Researcher: How does a nanobody grip helices where leucines and alanines lie among charged and polar side chains? It has to cover nonpolar surface without stranding groups that need water or a partner. The target is the putative phospholipid-binding lipoprotein MlaA from Burkholderiales.

Target sequence: MNASFLSLAIVRKGARIVVGLALPLALAACATGPNADPRDPLEPYNRTVFKFNDAVDRAVLKPVAKGYVNTVPDPVRTSVSNFFGNLSDMWSTVNNLLQLKGQDTVESALRVTTNTVFGFGGLFDVATAMGIPRHKQDFGLTLGRWGVSPGPYFVLPLLGPSTIRDTAALPVDMLGSPIGQINDIPWRNGLTVGRVIDTRATLLPATDLLDQAALDKYLLARDAFLQLRTGGKREENYDNTDYSAEPAAAPAAPQPAQPAGPAQ

Starting nanobody: QVQLQESGGGLVQAGGSLRLSCAASGSISSILATGWYRQAPGKQRELLASILKSGATDYADSVKDRFTISRDNAKNTVYLQINSLKPEDTAVYYCNSLDALGEPDFSNYWGQGTQVTVSS

The predicted pose of the binder on its target:
């Protein structure tokens, strides 16, 4: 064998040593310090990706969403949001069925049918006016119903906050989405961009509040995501039905009973 | 649906200290974060310190060595300890609650404020 094969073997041996050292060092770089959180052991990675996502948002997505809000009248934007909401309700119906939630499945299917037929393909949200509640679901929540815990907090490049479970569920959500079923690349990409812009536009008030309240934008964004996504102990309580228990904050210490007598 | 009541303000000599209290009542289980702000006459309101539901704390750079935020979950009260007071700390101090389940998805609620005056 010539010197080229010996050189490759030395490089492969060096690469294995580097990988073997890099993994323990990466695990040792898990979050520590006074604000460390067991839900976020990957904090150094997550902060770096959050900073990148925030830079992209400030440079591109937020200005585009503001331009959309300032240019397009509110009734038109509402119809756009209703259309994408109707597409989301289609996938939610499937996930409610996979979770064996019979009433939620029927109500989600009724939302899709009503808004498609009487709402002109979803442009008008007739189902909400009829009092049919929304049962928003995705495959990450379905896995949670089947016993898979969310795992660590995990920030995806460009896609934003997630968990290990929800990230693993993401390919299924992409394939199950009605937009993901479109074969015509210009239509699929156009609807995807439209959905992203519309979603960012609807979040402008919420993200403005978070920006005003944040000394550390990363920590506030993480806790907001985890509270909304897991909002307590039971993930099935994140649909828009008002049957949820209180959020899973630690119980307050017992408080003294309020006096029942008249004031002095 | 969160009601906030500040207390503990007053007149104090430079170099002294105060402890401000923010008592929360109502639908407090949805509170994500509580923050202390101040507004001096003719200036914009500035965020000084915050404490998250998770217990994480953070401070503005101008006050991080002098102010300490803490929470008593039994009393549903957030405290701001302000030490080494300077005349420029004279302002109305406000408590703010950020709720994660409000409309649209977040809402904030403000207290009425408490006056802190630092004499030289």
């Amino acid at each position: 064998m010539n010197a080229s094969f010996l050189s490759l073997a030395i490089v492969r041996k060096g690469a294995r040593i580097v990988v073997g050292l890099a993994l323990p060092l990466a695990l040792a770089a898990c979050a520590t310090g006074p604000n460390a959180d067991p839900r976020d052991p990957l904090e150094p990675y997550n902060r770096t990706v959050f900073k990148f996502n925030d830079a992209v948002d400030r440079a591109v997505l937020k200005p585009v969403a503001k331009g959309y809000v300032n240019t397009v009248p509110d009734p038109v934007r509402t119809s756009v949001s209703n259309f994408f909401g109707n597409l989301s309700d289609m996938w939610s119906t499937v996930n409610n069925l996979l979770q064996l939630k019979g009433q939620d499945t029927v109500e989600s299917a009724l939302r899709v049918t009503t808004n498609t037929v009487f709402g002109f393909g979803g442009l008008f949200d007739v189902a909400t006016a009829m009092g049919i509640p929304r049962h928003k679901q995705d495959f990450g929540l379905t896995l949670g119903r089947w016993g898979v815990s969310p795992g660590p907090y995990f920030v995806l490049p460009l896609l934003g906050p997630s968990t290990i479970r929800d990230t693993a569920a993401l390919p299924v959500d992409m394939l199950g989405s009605p937009i993901g079923q479109i074969n015509d690349i210009p239509w699929r990409n156009g609807l995807t961009v439209g959905r992203v812009i519309d979603t960012r536009a609807t979040l402008l008030p919420a993200t403005d509040l978070l920006d005003q309240a944040a000394l550390d934008k990363y920590l506030l964004a993480r806790d907001a995501f985890l509270q909304l996504r897991t909002g307590g102990k039971r993930e099935e309580n994140y649909d828009n039905t008002d049957y949820s228990a209180e959020p899973a904050a630690a119980p307050a210490a017992p408080q003294p009973a309020q006096p029942a007598g008249p004031a002095q | 649906q969160v009601q906030l009541q500040e207390s503990g303000g007053g007149l104090v000599q430079a170099g002294g200290s105060l402890r401000l209290s923010c008592a929360a009542s109502g639908s407090i289980s949805s509170i994500l974060a509580t923050g202390w702000y101040r507004q001096a006459p003719g200036k914009q309101r500035e965020l000084l310190a915050s404490i998250l539901k998770s217990g994480a704390t953070d401070y503005a750079d101008s006050v991080k060595d002098r102010f300490t935020i803490s929470r008593d979950n039994a009393k549903n009260t957030v405290y701001l300890q302000i030490n080494s007071l300077k005349p420029e700390d004279t302002a109305v101090y406000y408590c703010n609650s950020l709720d994660a389940l409000g409309e649209p998805d977040f809402s904030n609620y403000w207290g009425q404020g408490t006056q802190v005056t630092v004499s030289s």

Modeller: The structures are predictions, and every effect on binding comes from calculation rather than measurement. Numbering runs sequentially along each chain, without an antibody scheme. Initially, the binder's L32, L52, L98 and F106 cover helical residues including target L210, L220 and A224. Binder S54 hydrogen-bonds to target D223, while the backbones of binder S30 and T57 bond to target Q227 and N35.

Researcher: The first round changes the binder's K to R at position 53 in CDR2 and D to E at position 105 in CDR3. What happens?

Modeller: Predicted binding is about the same. R53 rests against target Q227, which lysine only grazed, and neither acid at 105 has a steady partner. Both swaps conserve charge. The starting sequence remains the working design.

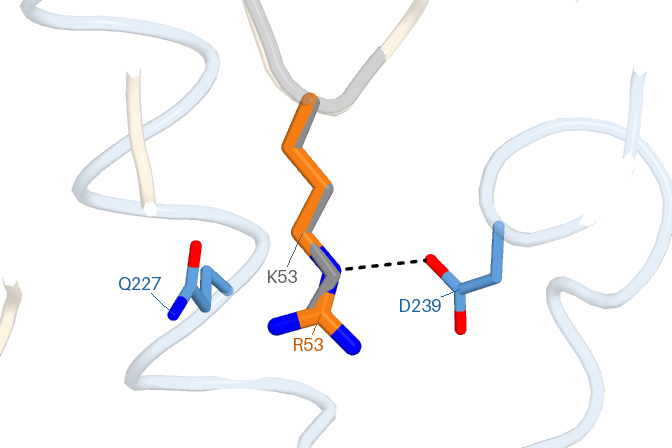
K to R at position 53 near target Q227 and D239, with the old side chain gray, the new one orange and target residues blue. Throughout, dashed lines are the polar contacts of just the one model drawn; the description keeps to bonds found in a majority of the models.

Researcher: What about S to Q at position 30 in CDR1, Y to R at position 59 in CDR2, and L to Y at position 98 in CDR3?

Modeller: That is expected to reduce affinity sharply, so none is kept. Q30 retains the backbone bond to target Q227, and position 59 still just brushes target L215. Y98 leaves target L220 for L209 and A213 as the pose shifts. A bulky phenol may not fit the leucine's place, though that swap isn't isolated.

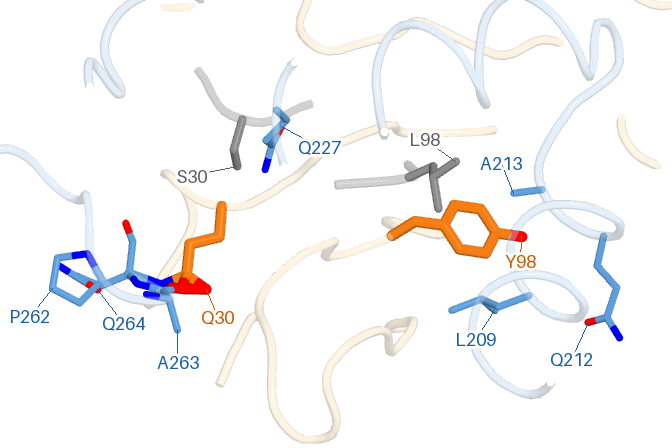
L to Y at position 98 and S to Q at position 30, with target L209, A213 and Q227.

Researcher: And S to L at position 29 and L to I at position 32, both in CDR1, with L to I at position 52 in CDR2?

Modeller: This variant is far less likely to bind, by the model, and is dropped. Position 29 had no stable contact, but both leucines lay against target L220 and D223. Isoleucine branches closer to the backbone, which could spoil that fit. With no reliable placement of the new binder, this is conjecture.

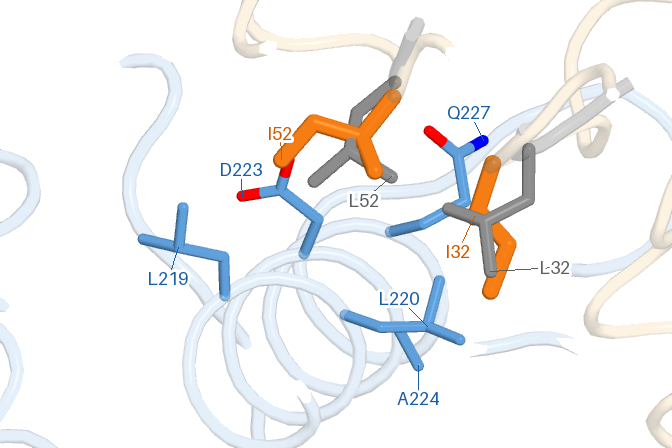
L to I at positions 32 and 52, with target L219, L220, D223 and A224.

Researcher: Suppose L to I at position 52 comes with S to G at position 107 in CDR3?

Modeller: Predicted binding is much weaker, and the working design stands. I52 keeps target D223 but loses L219 and L220, and binder S30 loses its bond to Q227. Position 107 skims target L209 either way. Leucine's shape probably matters at 52, although glycine could also loosen CDR3.

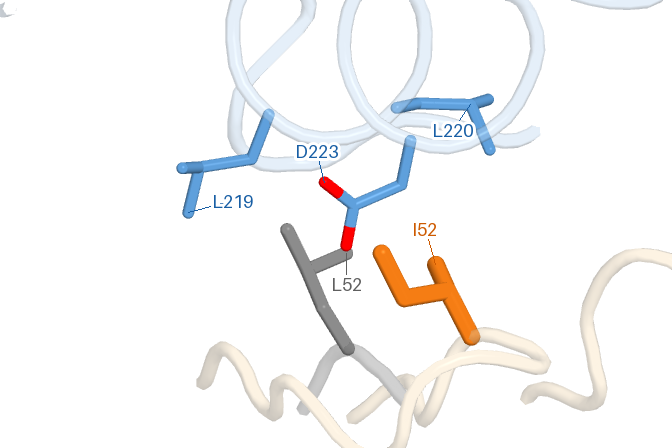
L to I at position 52, with target L219, L220 and D223.

Researcher: How do S to W at position 30 and F to N at position 106 in CDR3 fare?

Modeller: They are predicted to impair binding and are discarded. W30 trades the bond to target Q227 for packing against K233 and R234. F106 covered target A206, L210, A224 and L228, whereas N106 holds nothing steadily. A small amide seems a poor substitute for a ring on so greasy a patch.

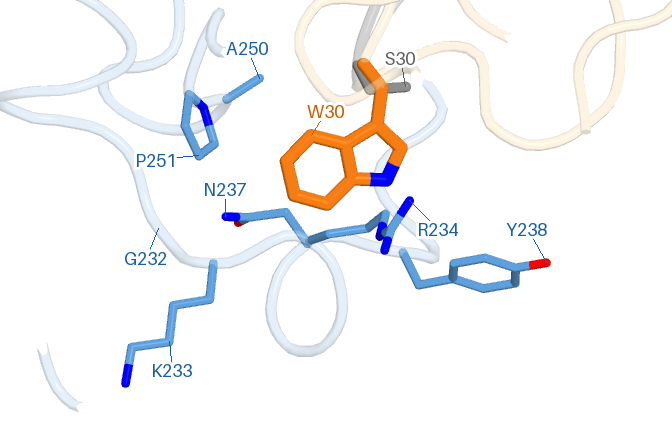
S to W at position 30, with target K233, R234 and their surroundings.

Researcher: Within CDR2, what of T to V at position 57 and D to N at position 58?

Modeller: Predicted affinity hardly moves, so neither is adopted. V57 still bonds to target N35 through its backbone, which needs no hydroxyl. N58 stays against target L215 and removes a negative charge beside D216. That sounds helpful, yet no net benefit appears.

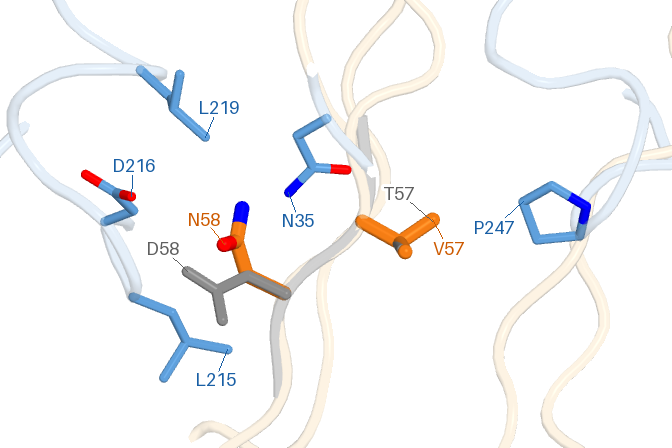
D to N at position 58 and T to V at position 57, with target N35, L215 and D216.

Researcher: Take I to V at position 31 in CDR1 and Y to F at position 59.

Modeller: The model finds binding about equally likely, and the working design stays. Before and after, position 31 only grazes target Q227 and position 59 only grazes L215. Trimming such peripheral side chains plausibly costs little.

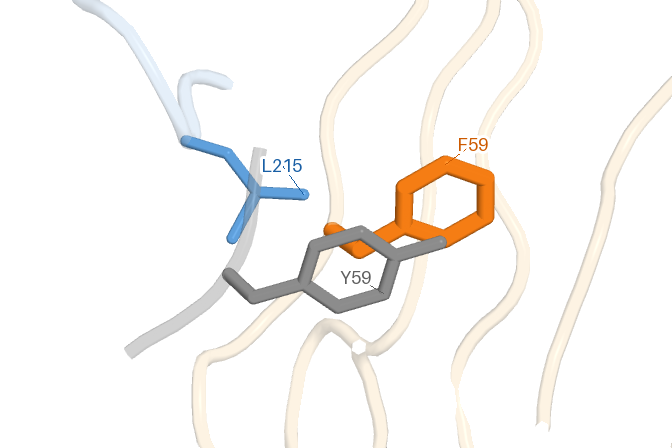
Y to F at position 59, with target L215.

Researcher: What if K to R at position 53 is paired with A to L at position 100 in CDR3?

Modeller: The pair is expected to enhance affinity and becomes the working design. L100 settles against target Q227 and L228, which alanine scarcely reached. R53 only brushes target Q227, T241 and S244, and binder S30 loses its backbone bond. Since R53 brought no gain earlier, the leucine's added nonpolar surface is the likelier cause, though it never appears alone.

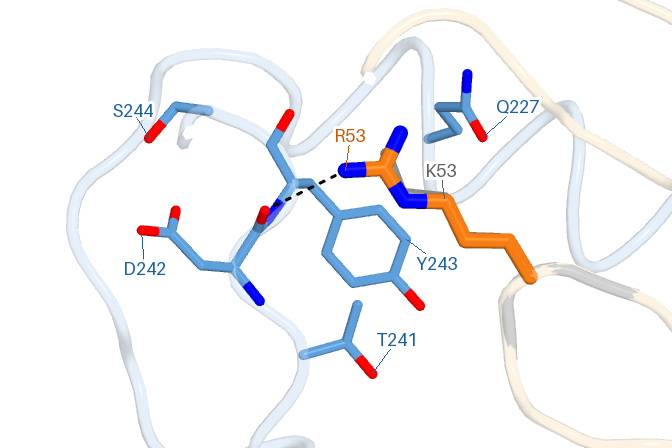
K to R at position 53, with target Q227, T241 and S244.

Researcher: On that background, how about S to D at position 29 and T to R at position 57?

Modeller: Predicted binding is essentially unchanged, and neither carries forward. D29 gives up serine's faint contacts around target Y243 and E246, while binder S30 regains its bond to Q227. R57 keeps the backbone bond to target N35, as valine did, suggesting that side chain matters little.

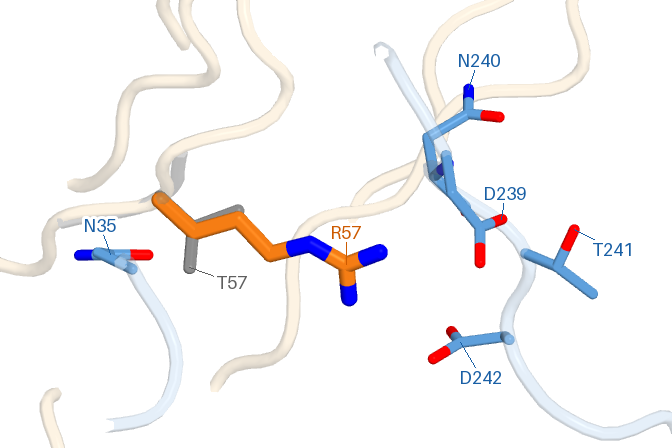
T to R at position 57, with target N35 and D239 to D242.

Researcher: And G to N at position 26 in CDR1 with P to L at position 104 in CDR3?

Modeller: No real change in affinity is expected, so the working design holds. Position 26 has no lasting contact either way. L104 lies against target L203 as proline did, so either nonpolar side chain seems adequate. Binder S30 again recovers its bond, without evident gain.

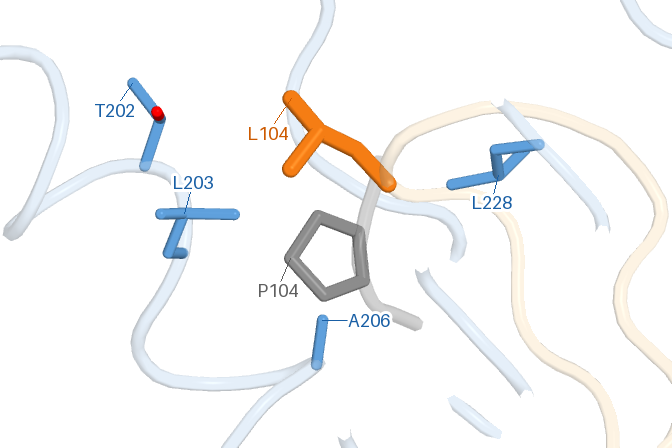
P to L at position 104, with target T202, L203, A206 and L228.

Researcher: Consider A to Q at position 33 in CDR1, with D to E at position 105 and N to S at position 108 in CDR3.

Modeller: This variant is predicted to bind better, and all three swaps enter the working design. Alanine hardly reached target L220. Q33 packs against it and hydrogen-bonds to the backbone of target A213. E105 still has no steady partner, and S108 loses a light touch on target L209. Glutamine is the likeliest contributor, its stem covering leucine while its amide finds a partner, but it isn't isolated.

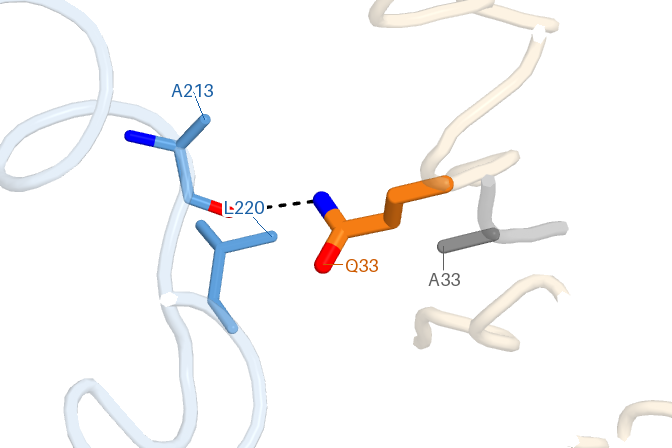
A to Q at position 33, with target A213 and L220.

Researcher: What follows from S to D at position 50 and S to E at position 54 in CDR2, plus F to H at position 106?

Modeller: Predicted binding is far weaker, and the set is rejected. D50, where serine grazed target L215, now bonds to its backbone. E54 exchanges the hydrogen bond to target D223 for a salt bridge with R39. But H106 loses the phenylalanine's nonpolar contacts, and binder L32 and Q33 slip off target L220. The new polar links apparently cannot repay the lost packing.

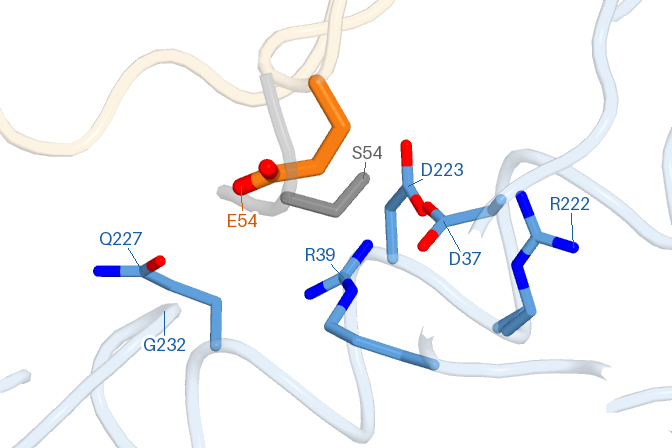
S to E at position 54, with target D37, R39, R222 and D223.

Researcher: How about S to F at position 27 in CDR1 and L to D at position 98?

Modeller: These are predicted to impair binding severely and are left behind. Position 27 has no steady contact either way. L98 lay on target L209 and L220, whereas D98 only skims A213. Binder L100 and P104 lose packing too. Burying a carboxylate among leucines is costly, which probably unseats the loop.

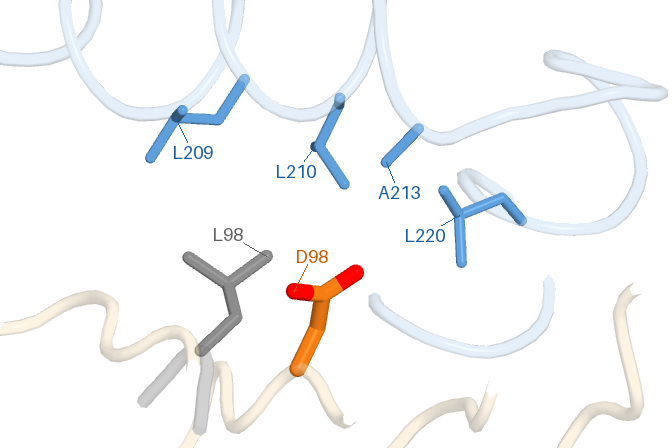
L to D at position 98, with target L209, L210, A213 and L220.

Researcher: And S to N at position 30 with D to V at position 58?

Modeller: Predicted binding stays roughly level, so neither is taken up. N30 preserves the backbone bond to target Q227. V58 packs against target L215 and D216 without the charge repulsion. Binder L47 in the framework and L98 gain contact with target A213, while P104 and F106 lose some packing, so the changes may cancel.

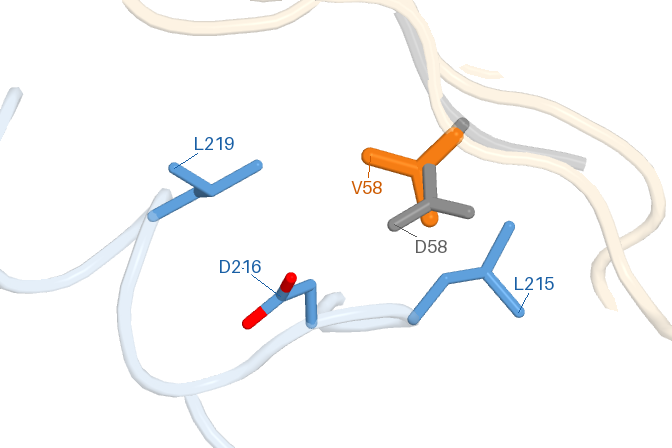
D to V at position 58, with target L215, D216 and L219.

Researcher: What about G to L at position 26, A to I at position 56 in CDR2, and L to P at position 98?

Modeller: The variant is less likely to bind, by the model, and isn't kept. Position 26 still has no firm contact, and I56 meets target N35 as alanine did. P98 abandons target L209 and L220 for A213, and binder L100 loses its packing, despite new contacts from L47 and D58. Like tyrosine and aspartate, proline misses L220, suggesting that position 98 needs leucine's fit.

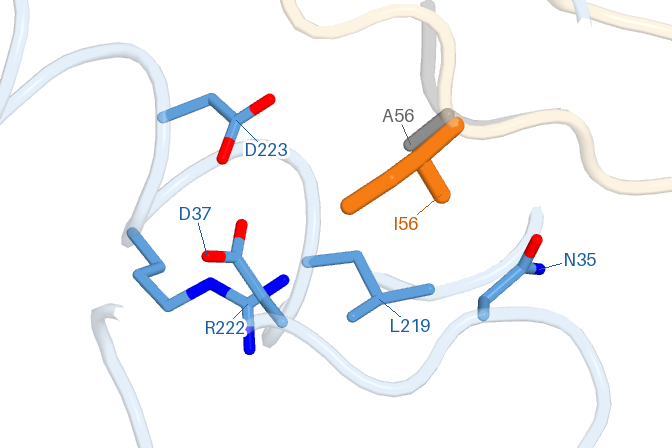
A to I at position 56, with target N35, D37 and L219.

Researcher: Then I to L at position 28 in CDR1, L to Y at position 32, and L to V at position 100?

Modeller: A large drop in affinity is expected, and the working design stays. L28 loses a faint touch on target E246. Y32 leaves target D223 and reaches L210 and Q227, while binder F106 loses L210 and A224, perhaps crowded by the new ring. The shorter V100 keeps only target L228. Backbone-mediated bonds gained at binder positions 53 and 58 apparently don't compensate.

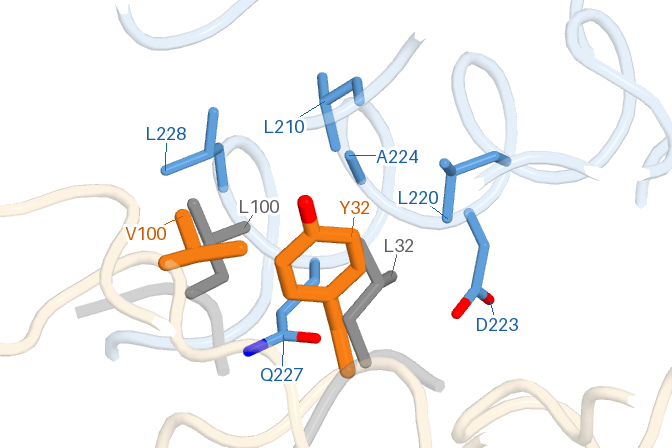
L to Y at position 32 and L to V at position 100, with target L210, L220, A224 and L228.

Researcher: Which design comes out best overall?

Modeller: The one carrying Q33, R53, L100, E105 and S108. It is predicted to bind better than the start, with a confidently modelled interface.

Final nanobody: QVQLQESGGGLVQAGGSLRLSCAASGSISSILQTGWYRQAPGKQRELLASILRSGATDYADSVKDRFTISRDNAKNTVYLQINSLKPEDTAVYYCNSLDLLGEPEFSSYWGQGTQVTVSS

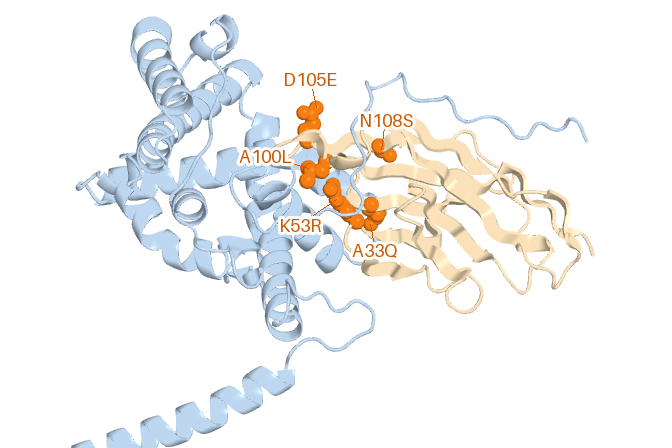
The final complex, with the target pale blue, the binder pale orange and side chains that differ from the start as orange spheres.

Researcher: So what does this target want from a binder?

Modeller: The predictions favor well-fitted nonpolar cover of its helices. That means binder leucines at 32, 52 and 98 around target L220, a leucine at 100 reaching Q227 and L228, and phenylalanine at 106 over A206, L209, L210 and A224. They also favor glutamine at 33, bonded to the target's A213 backbone, with serine retained at 54 beside D223. Binder positions 57, 58, 59 and 104 look more tolerant, and removing the repulsion at 58 shows no net gain.

Because swaps came in groups, individual assignments remain inferences. The predictions argue against polar or charged residues at 98 and 106, against reshaping the central leucines into isoleucine, valine, proline or tyrosine, and against gaining a salt bridge at the expense of that packing.